Minibinder designs against a PA14 domain protein from Roseobacteraceae

Target sequence: MKSFFAKGLAALSLMVAGAVSAAEIEVSPANPQPSGLKSGLKVSYYTGERSVRTVSNAKQRLSKAKPGTPLSGFNYPDKGRGAEVLTSGLAELVVADISGYIKFPAAGTYDLEFFSNDGSEIWIDGKQVAKLNGISPCASAGRPKIKVPSAGWYDFKAVYFQKEGTACLESEWKAPGGKRQLIPNSAFGYK

Starting binder sequence: MTLKFVGSEKLEDTRYTRDNMSDASEVRQLRRELAEEYGIDPDDMLMSLREDDDGNYWVLFYIEV

This is the structural model for those sequences.
Amino acid sequence: MKSFFAKGLAALSLMVAGAVSAAEIEVSPANPQPSGLKSGLKVSYYTGERSVRTVSNAKQRLSKAKPGTPLSGFNYPDKGRGAEVLTSGLAELVVADISGYIKFPAAGTYDLEFFSNDGSEIWIDGKQVAKLNGISPCASAGRPKIKVPSAGWYDFKAVYFQKEGTACLESEWKAPGGKRQLIPNSAFGYK
Amino acid sequence: MTLKFVGSEKLEDTRYTRDNMSDASEVRQLRRELAEEYGIDPDDMLMSLREDDDGNYWVLFYIEV
Repeated sequence: MKSFFAKGLAALSLMVAGAVSAAEIEVSPANPQPSGLKSGLKVSYYTGERSVRTVSNAKQRLSKAKPGTPLSGFNYPDKGRGAEVLTSGLAELVVADISGYIKFPAAGTYDLEFFSNDGSEIWIDGKQVAKLNGISPCASAGRPKIKVPSAGWYDFKAVYFQKEGTACLESEWKAPGGKRQLIPNSAFGYK
Repeated sequence: MTLKFVGSEKLEDTRYTRDNMSDASEVRQLRRELAEEYGIDPDDMLMSLREDDDGNYWVLFYIEV
């Protein structure tokens, strides 16, 4: 038994009307808004352990992490074997606890993308926006859509780990009406 | 649709495949540079993976003209 002429037409209309932006993550700005921020991001490092292979492993070591030289932003591309991991002074066995703020210049929906080698987990306004949970070459940790209600500073946190070989930790966004680009260092700040 | 070849980049890390070749730092850097040169969004840059006669892998970049 088939009424597929009506159902086919209705199904096509329904599919078009059924499109949703369920992938968007709504965030709230820091309240109060911070002022007088230093450029970049705070970092603390835990180093020298070969058993860190997941984000959970990394998180279990954060209480032992010690302050390091702040990051200039969230753009540390793969520079080959033997290159320094972030600002750690080491080429391997690095766990990083990263914190500060990200500035969105305008309200709207931003398409973000984060990349890590090895793993990472990233939060904006305490909400997870990306995760790469394992040993990996420089690879996408996720491409979230972030709904930003107002221009200003938003809480930013990340956990990163690298075991050996090469390393990367990078970020890109496509601002409303814009083209995909690196998130500039000036978009990051810390107290 | 007509495609114009605009550049290439060698993949040094052998762990990349056709599914994730666009994630490599060197690939994304060149993609952004070429996209800026031609005035397009990097998301509109087209790519393919090729193997040369020595077994090296390359990402080839194209734009639609």

All structures here, and all judgments of whether a mutation strengthened, weakened or preserved binding, were computed rather than measured.

Design 1. Mutating binder Asp23 to Asn, Ser25 to Ala and Pro42 to Phe made predicted binding far weaker. No reliable pose emerged, so the starting design was kept. Loop residue Asp23 had hydrogen-bonded to the backbone of target Ser140, and Pro42, in another loop, had rested on target Arg180. Ser25, in helix 1, had donated or accepted hydrogen bonds at target Asp78 and Glu170, which an alanine side chain cannot do.

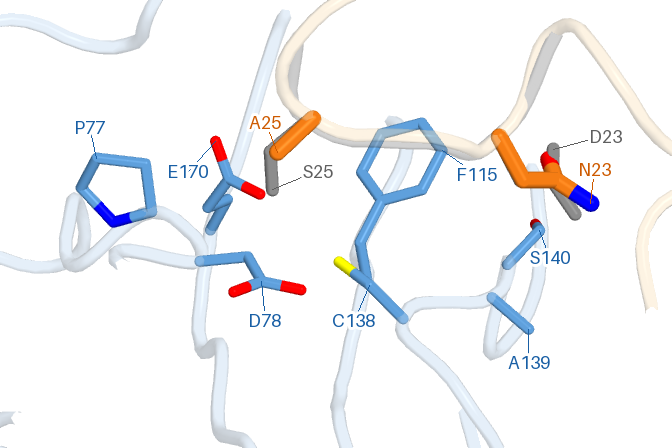
Asp23 to Asn and Ser25 to Ala, overlaid on the earlier pose near target Asp78, Ser140 and Glu170, with old side chains gray, new ones orange and target residues blue. These views use one predicted model apiece and draw its polar contacts as dashes; the discussion ignores those that don't recur across predictions.

Design 2. Binder Arg28 to Lys with Gly39 to Thr was computed to be highly unfavorable. The complex could not be modelled with confidence. In helix 1, Arg28 had lain against target Phe115 and formed salt bridges with Glu170 and Glu172, an arrangement lysine's smaller charged group may not reproduce. Threonine could also have strained the loop where the Gly39 backbone bonded to target Lys179.

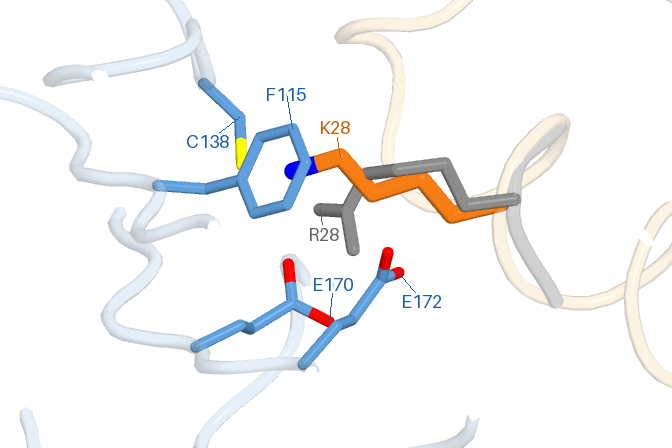
Arg28 to Lys, overlaid on the earlier pose near target Phe115, Glu170 and Glu172.

Design 3. With binder Ser25 to Leu alone, predicted binding was much weaker. Leucine still touched target Pro77 and Asp78 but lost the hydrogen bonds to the Asp78 backbone and Glu170. The pose shifted, and binder Arg28 lost its salt bridge to target Glu172. Nonpolar bulk seemed a poor substitute for a hydroxyl at this acidic spot.

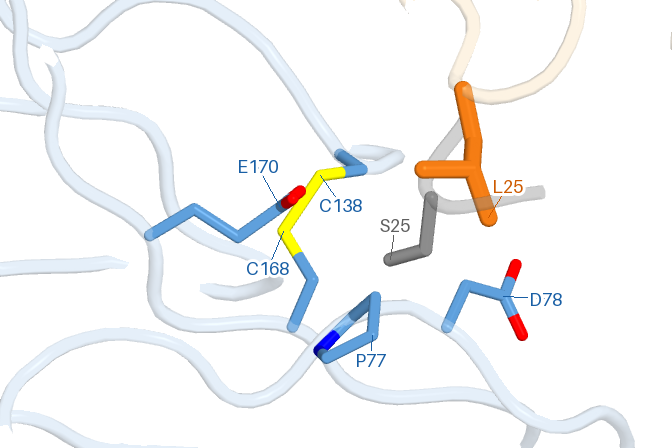
Ser25 to Leu beside target Pro77, Asp78 and Glu170.

Design 4. Binder Asp23 to Met, Arg32 to Trp and Asp43 to Trp together proved strongly unfavorable in the computation. No dependable pose was found. The mutations removed the charges that had paired Arg32, in helix 1, with target Glu172, and loop residue Asp43 with target Arg143, Lys174 and Arg180. Their separate effects could not be told apart.

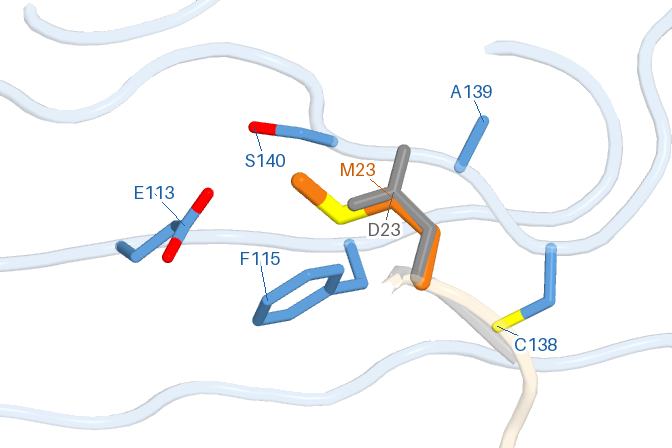
Asp23 to Met, overlaid on the earlier pose near target Glu113, Phe115 and Ser140.

Design 5. Predicted binding was far weaker after binder Arg15 to Tyr and Asp43 to Trp. Tyrosine preserved the loop's contact with target Pro137. Tryptophan lay against target Arg143 and Arg180 but could not replace the aspartate's salt bridges, a plausible cause. The binder moved, and its Gly39 and Pro42 lost their target contacts.

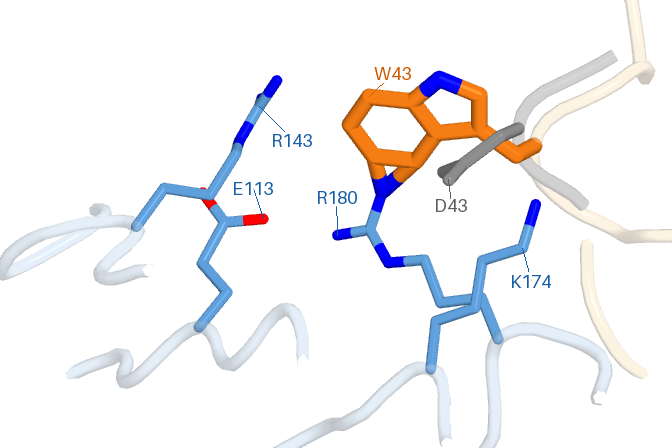
Asp43 to Trp among target Arg143, Lys174 and Arg180.

Design 6. The binder loop mutations Arg15 to Gln, Asp41 to Glu and Pro42 to Gly were computed to be very unfavorable. The pose was too uncertain to interpret. Asp41 had paired with target Lys174 and bonded to the Arg180 backbone. A longer acid next to a flexible glycine may have disturbed that geometry.

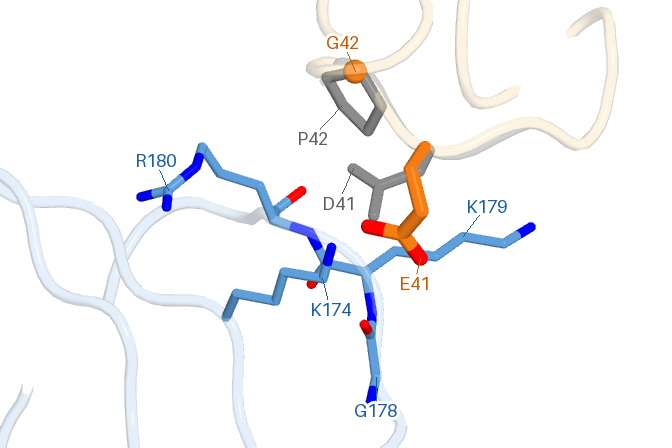
Asp41 to Glu and Pro42 to Gly, overlaid on the earlier pose near target Lys174, Lys179 and Arg180.

Design 7. Combining binder Ser25 to Asn, Arg32 to Ile and Pro42 to Tyr left predicted binding much weaker. Asparagine kept the hydrogen bond to target Glu170 but lost Pro77 and Asp78, while isoleucine gave up the salt bridge to target Glu172. Tyrosine still met target Arg180, but the pose shifted and binder Gly39 and Asp41 lost their hydrogen bonds to Lys179 and Arg180, respectively.

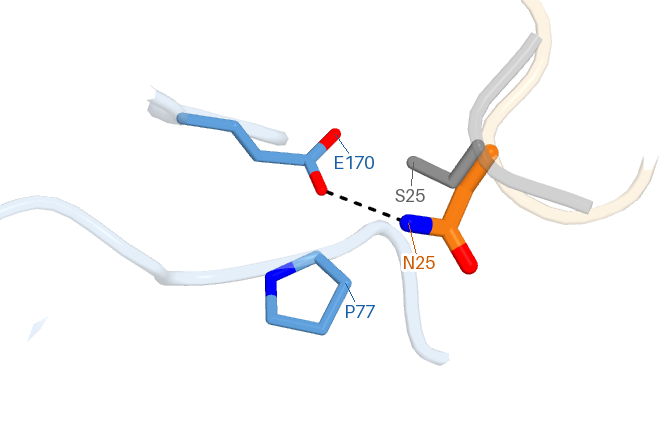
Ser25 to Asn near target Pro77 and Glu170, with the old binder overlaid on the new pose.

Design 8. Binder Ile40 to Val and Arg50 to Glu gave stronger predicted binding. Loop position 40 only grazed target Lys179 before and after. In strand 2, Arg50 had lacked a stable partner, whereas glutamate touched target Gly8. The pose shifted, bringing binder Phe5, Ser48 and Asp52 against target Phe5, Leu12 and Phe4, respectively. This added surface along the target's N-terminal segment may explain the gain. Both mutations were carried forward.

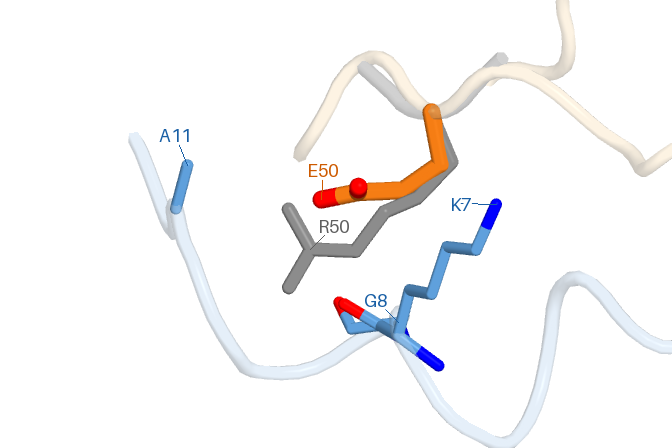
Arg50 to Glu near target Lys7, Gly8 and Ala11, with the old binder overlaid on the new pose.

Design 9. Binder Phe5 to Tyr, in strand 1, was computed to be favorable. The ring, now bearing a hydroxyl, moved its contact from target Phe5 to Met1, and binder Glu50 left target Gly8. This exchange did not obviously explain the gain. The tyrosine was carried forward.

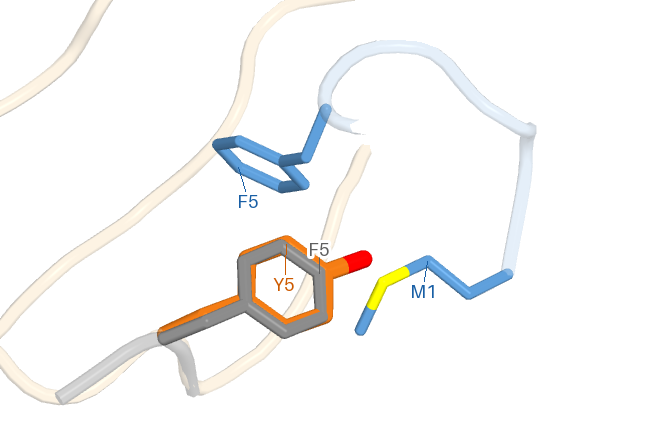
Binder Phe5 to Tyr beside target Met1 and Phe5.

Design 10. Predicted binding was stronger with binder Glu9 to Gln, Glu26 to Ala and Leu30 to Lys. None of these positions, in strand 1 and helix 1, contacted the target consistently before or after. Elsewhere, binder Arg15 gained a hydrogen bond to target Thr166, and binder Asp13 came near the like-charged target Asp78. A less negative binder may have suited the target's acidic patch, though no mutation was tested alone. This became the best design so far.

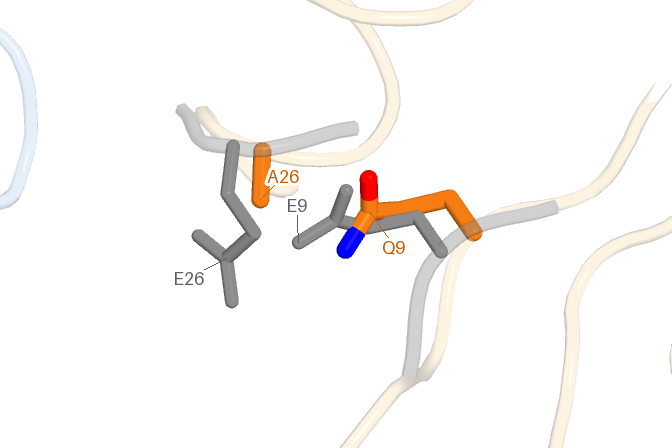
Glu26 to Ala and Glu9 to Gln, with no target residue close enough to draw.

Design 11. On its own, binder Asp23 to Ser was computed to be highly unfavorable against the best design so far. Although close to the like-charged target Glu113, the aspartate had touched Ala139 and bonded to the Ser140 backbone. Serine held no lasting contact, and binder Arg15 and Arg28 lost their bonds to target Thr166 and Glu172. The aspartate's anchoring apparently outweighed any repulsion.

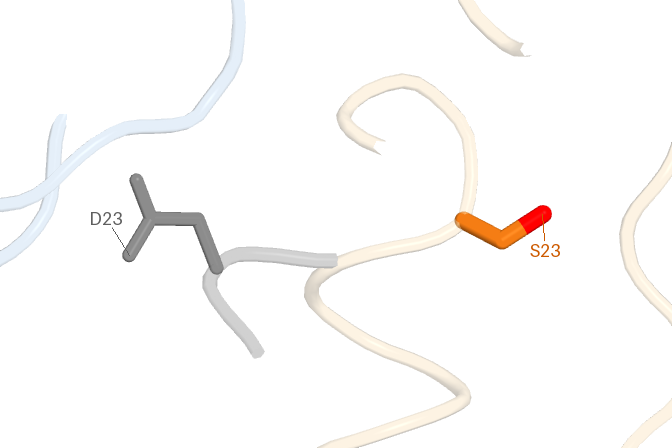
Asp23 to Ser, with the old binder overlaid on the new pose and no target residue close enough to draw.

Design 12. Binder Pro42 to Ile with Glu50 to Leu yielded weaker predicted binding. Leucine lost the contact that Glu50 had by then made with target Phe4. Isoleucine still lay on target Arg180, but binder Gly39 and Asp41 lost their hydrogen bonds to Lys179 and Arg180. The same losses in design 7 suggested that proline's rigid ring helped shape this loop.

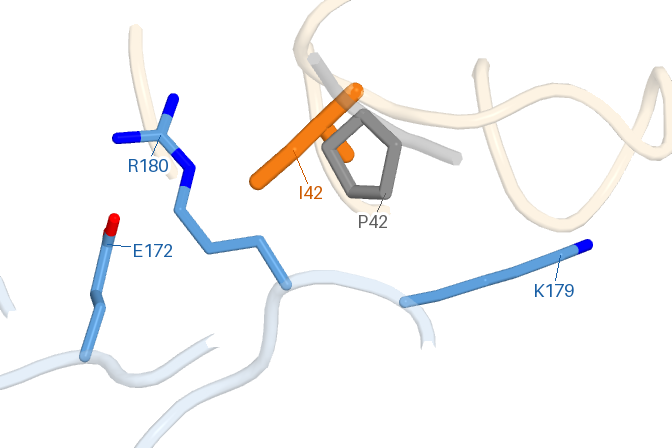
Pro42 to Ile near target Glu172, Lys179 and Arg180.

Design 13. Mutating binder Asp23 to Pro, Ser25 to Leu and Glu50 to Gln was strongly unfavorable by computation. In a shifted pose, proline had no stable partner, and leucine touched target Cys138 in place of serine's hydrogen-bonding partners. Glutamine reached target Phe4 and Ala6, which evidently did not make up for the lost polar contacts.

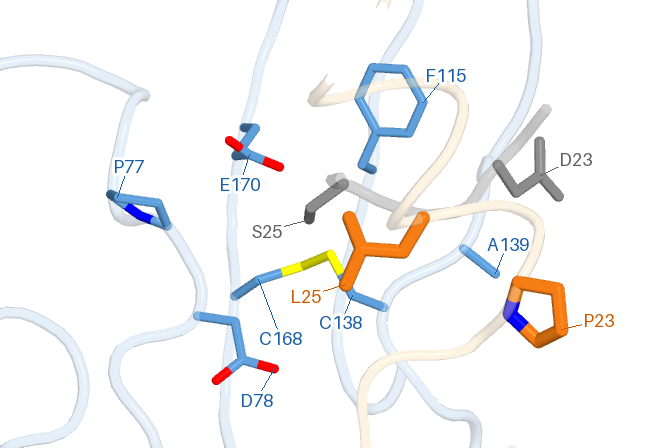
Ser25 to Leu and Asp23 to Pro near target Asp78, Cys138, Ala139 and Glu170.

Design 14. After binder Ser25 to Lys, Val40 to Gln and Glu50 to Ile, predicted binding was far weaker. Contacts at positions 40 and 50 were unchanged. Lysine bonded to the target Asp78 backbone but, despite its charge, not to Glu170, and binder Arg28 again lost target Glu172. Position 25 seemed to need small size as well as polarity.

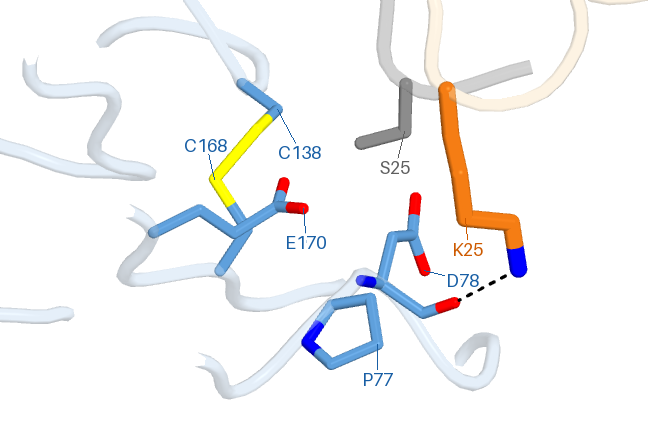
Ser25 to Lys near target Pro77, Asp78 and Glu170.

Design 15. Binder Tyr5 to Ile, Met47 to Tyr and Glu50 to Ile were together computed to be unfavorable. In strand 2, positions 47 and 50 kept their contacts with target Met15 and Phe4, and binder Tyr16 and Asp23 gained some packing. The shorter Ile5 lost target Met1, a possible but untested cause.

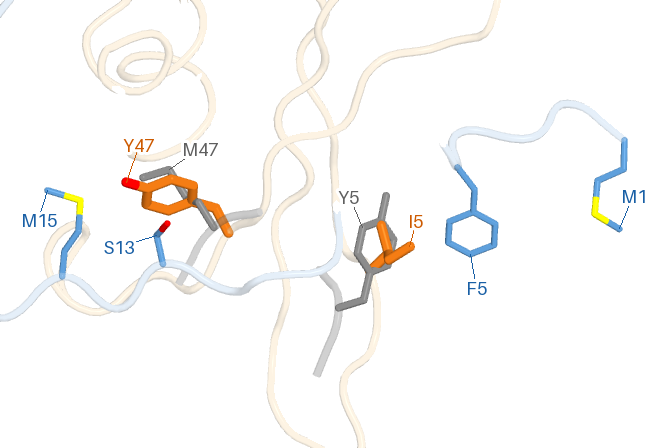
Met47 to Tyr and Tyr5 to Ile near target Met1, Phe5 and Met15.

Design 16. The single binder mutation Arg32 to Lys made predicted binding weaker. Lysine retained both the salt bridge to target Glu172 and the contact with Leu182, and the binder even gained contacts along target Leu14 to Val16. The contacts therefore did not explain the decline.

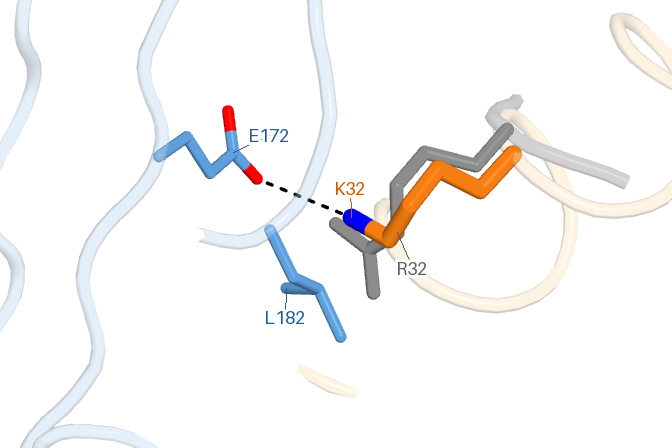
Arg32 to Lys beside target Glu172 and Leu182.

Design 17. Predicted binding was much weaker with binder Arg28 to Phe and Asn56 to Gln. No credible pose was obtained. Asn56, in strand 3, had made no regular target contact, so the likelier cause was placing an uncharged ring where arginine had bridged target Glu170 and Glu172.

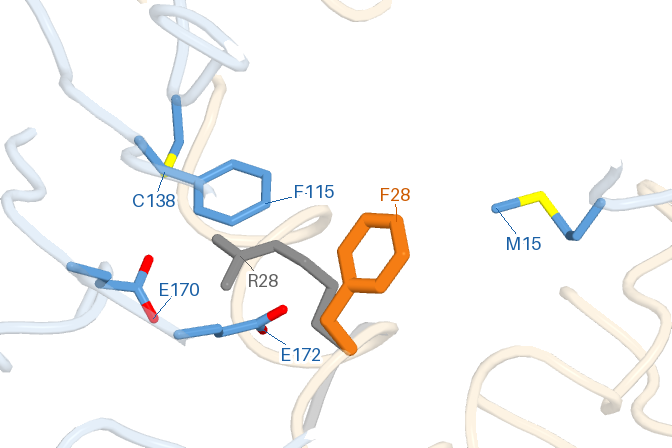
Arg28 to Phe, overlaid on the earlier pose near target Phe115, Glu170 and Glu172.

Design 10 was the best overall, with a confidently modelled interface and far stronger predicted binding than the start. It carried Phe5 to Tyr, Glu9 to Gln, Glu26 to Ala, Leu30 to Lys, Ile40 to Val and Arg50 to Glu.

Final binder sequence: MTLKYVGSQKLEDTRYTRDNMSDASAVRQKRRELAEEYGVDPDDMLMSLEEDDDGNYWVLFYIEV

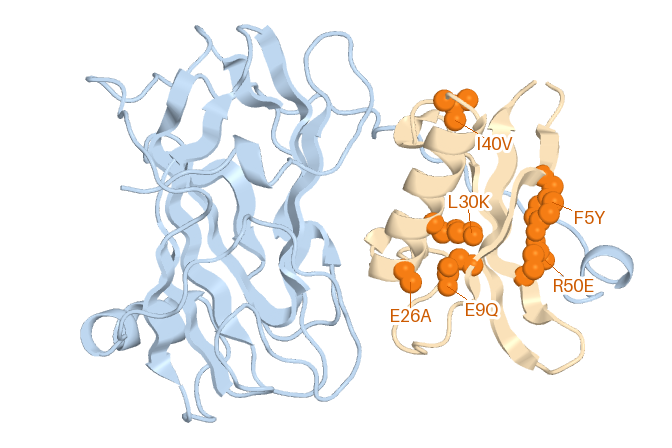
The final complex, with the target pale blue, the binder pale orange and side chains that differ from the start as orange spheres.

Against this target, the predictions favor keeping the polar core. That means binder Asp23 at the target Ser140 backbone, a small hydroxyl at position 25 between target Asp78 and Glu170, and arginines at 28 and 32 facing target Glu170 and Glu172. They also favor a binder loop of Gly39, Asp41, Pro42 and Asp43 against target Lys174, Lys179 and Arg180. Within this core, only positions 23, 25 and 32 were tested alone.

The predicted gains came from outside the core, in designs with Tyr5 on target Met1, Glu50 on target Phe4 and less negative charge at binder positions 9 and 26. The predictions argue against trading the core's salt bridges or hydrogen bonds for hydrophobic bulk, and against assuming that lysine can stand in for arginine.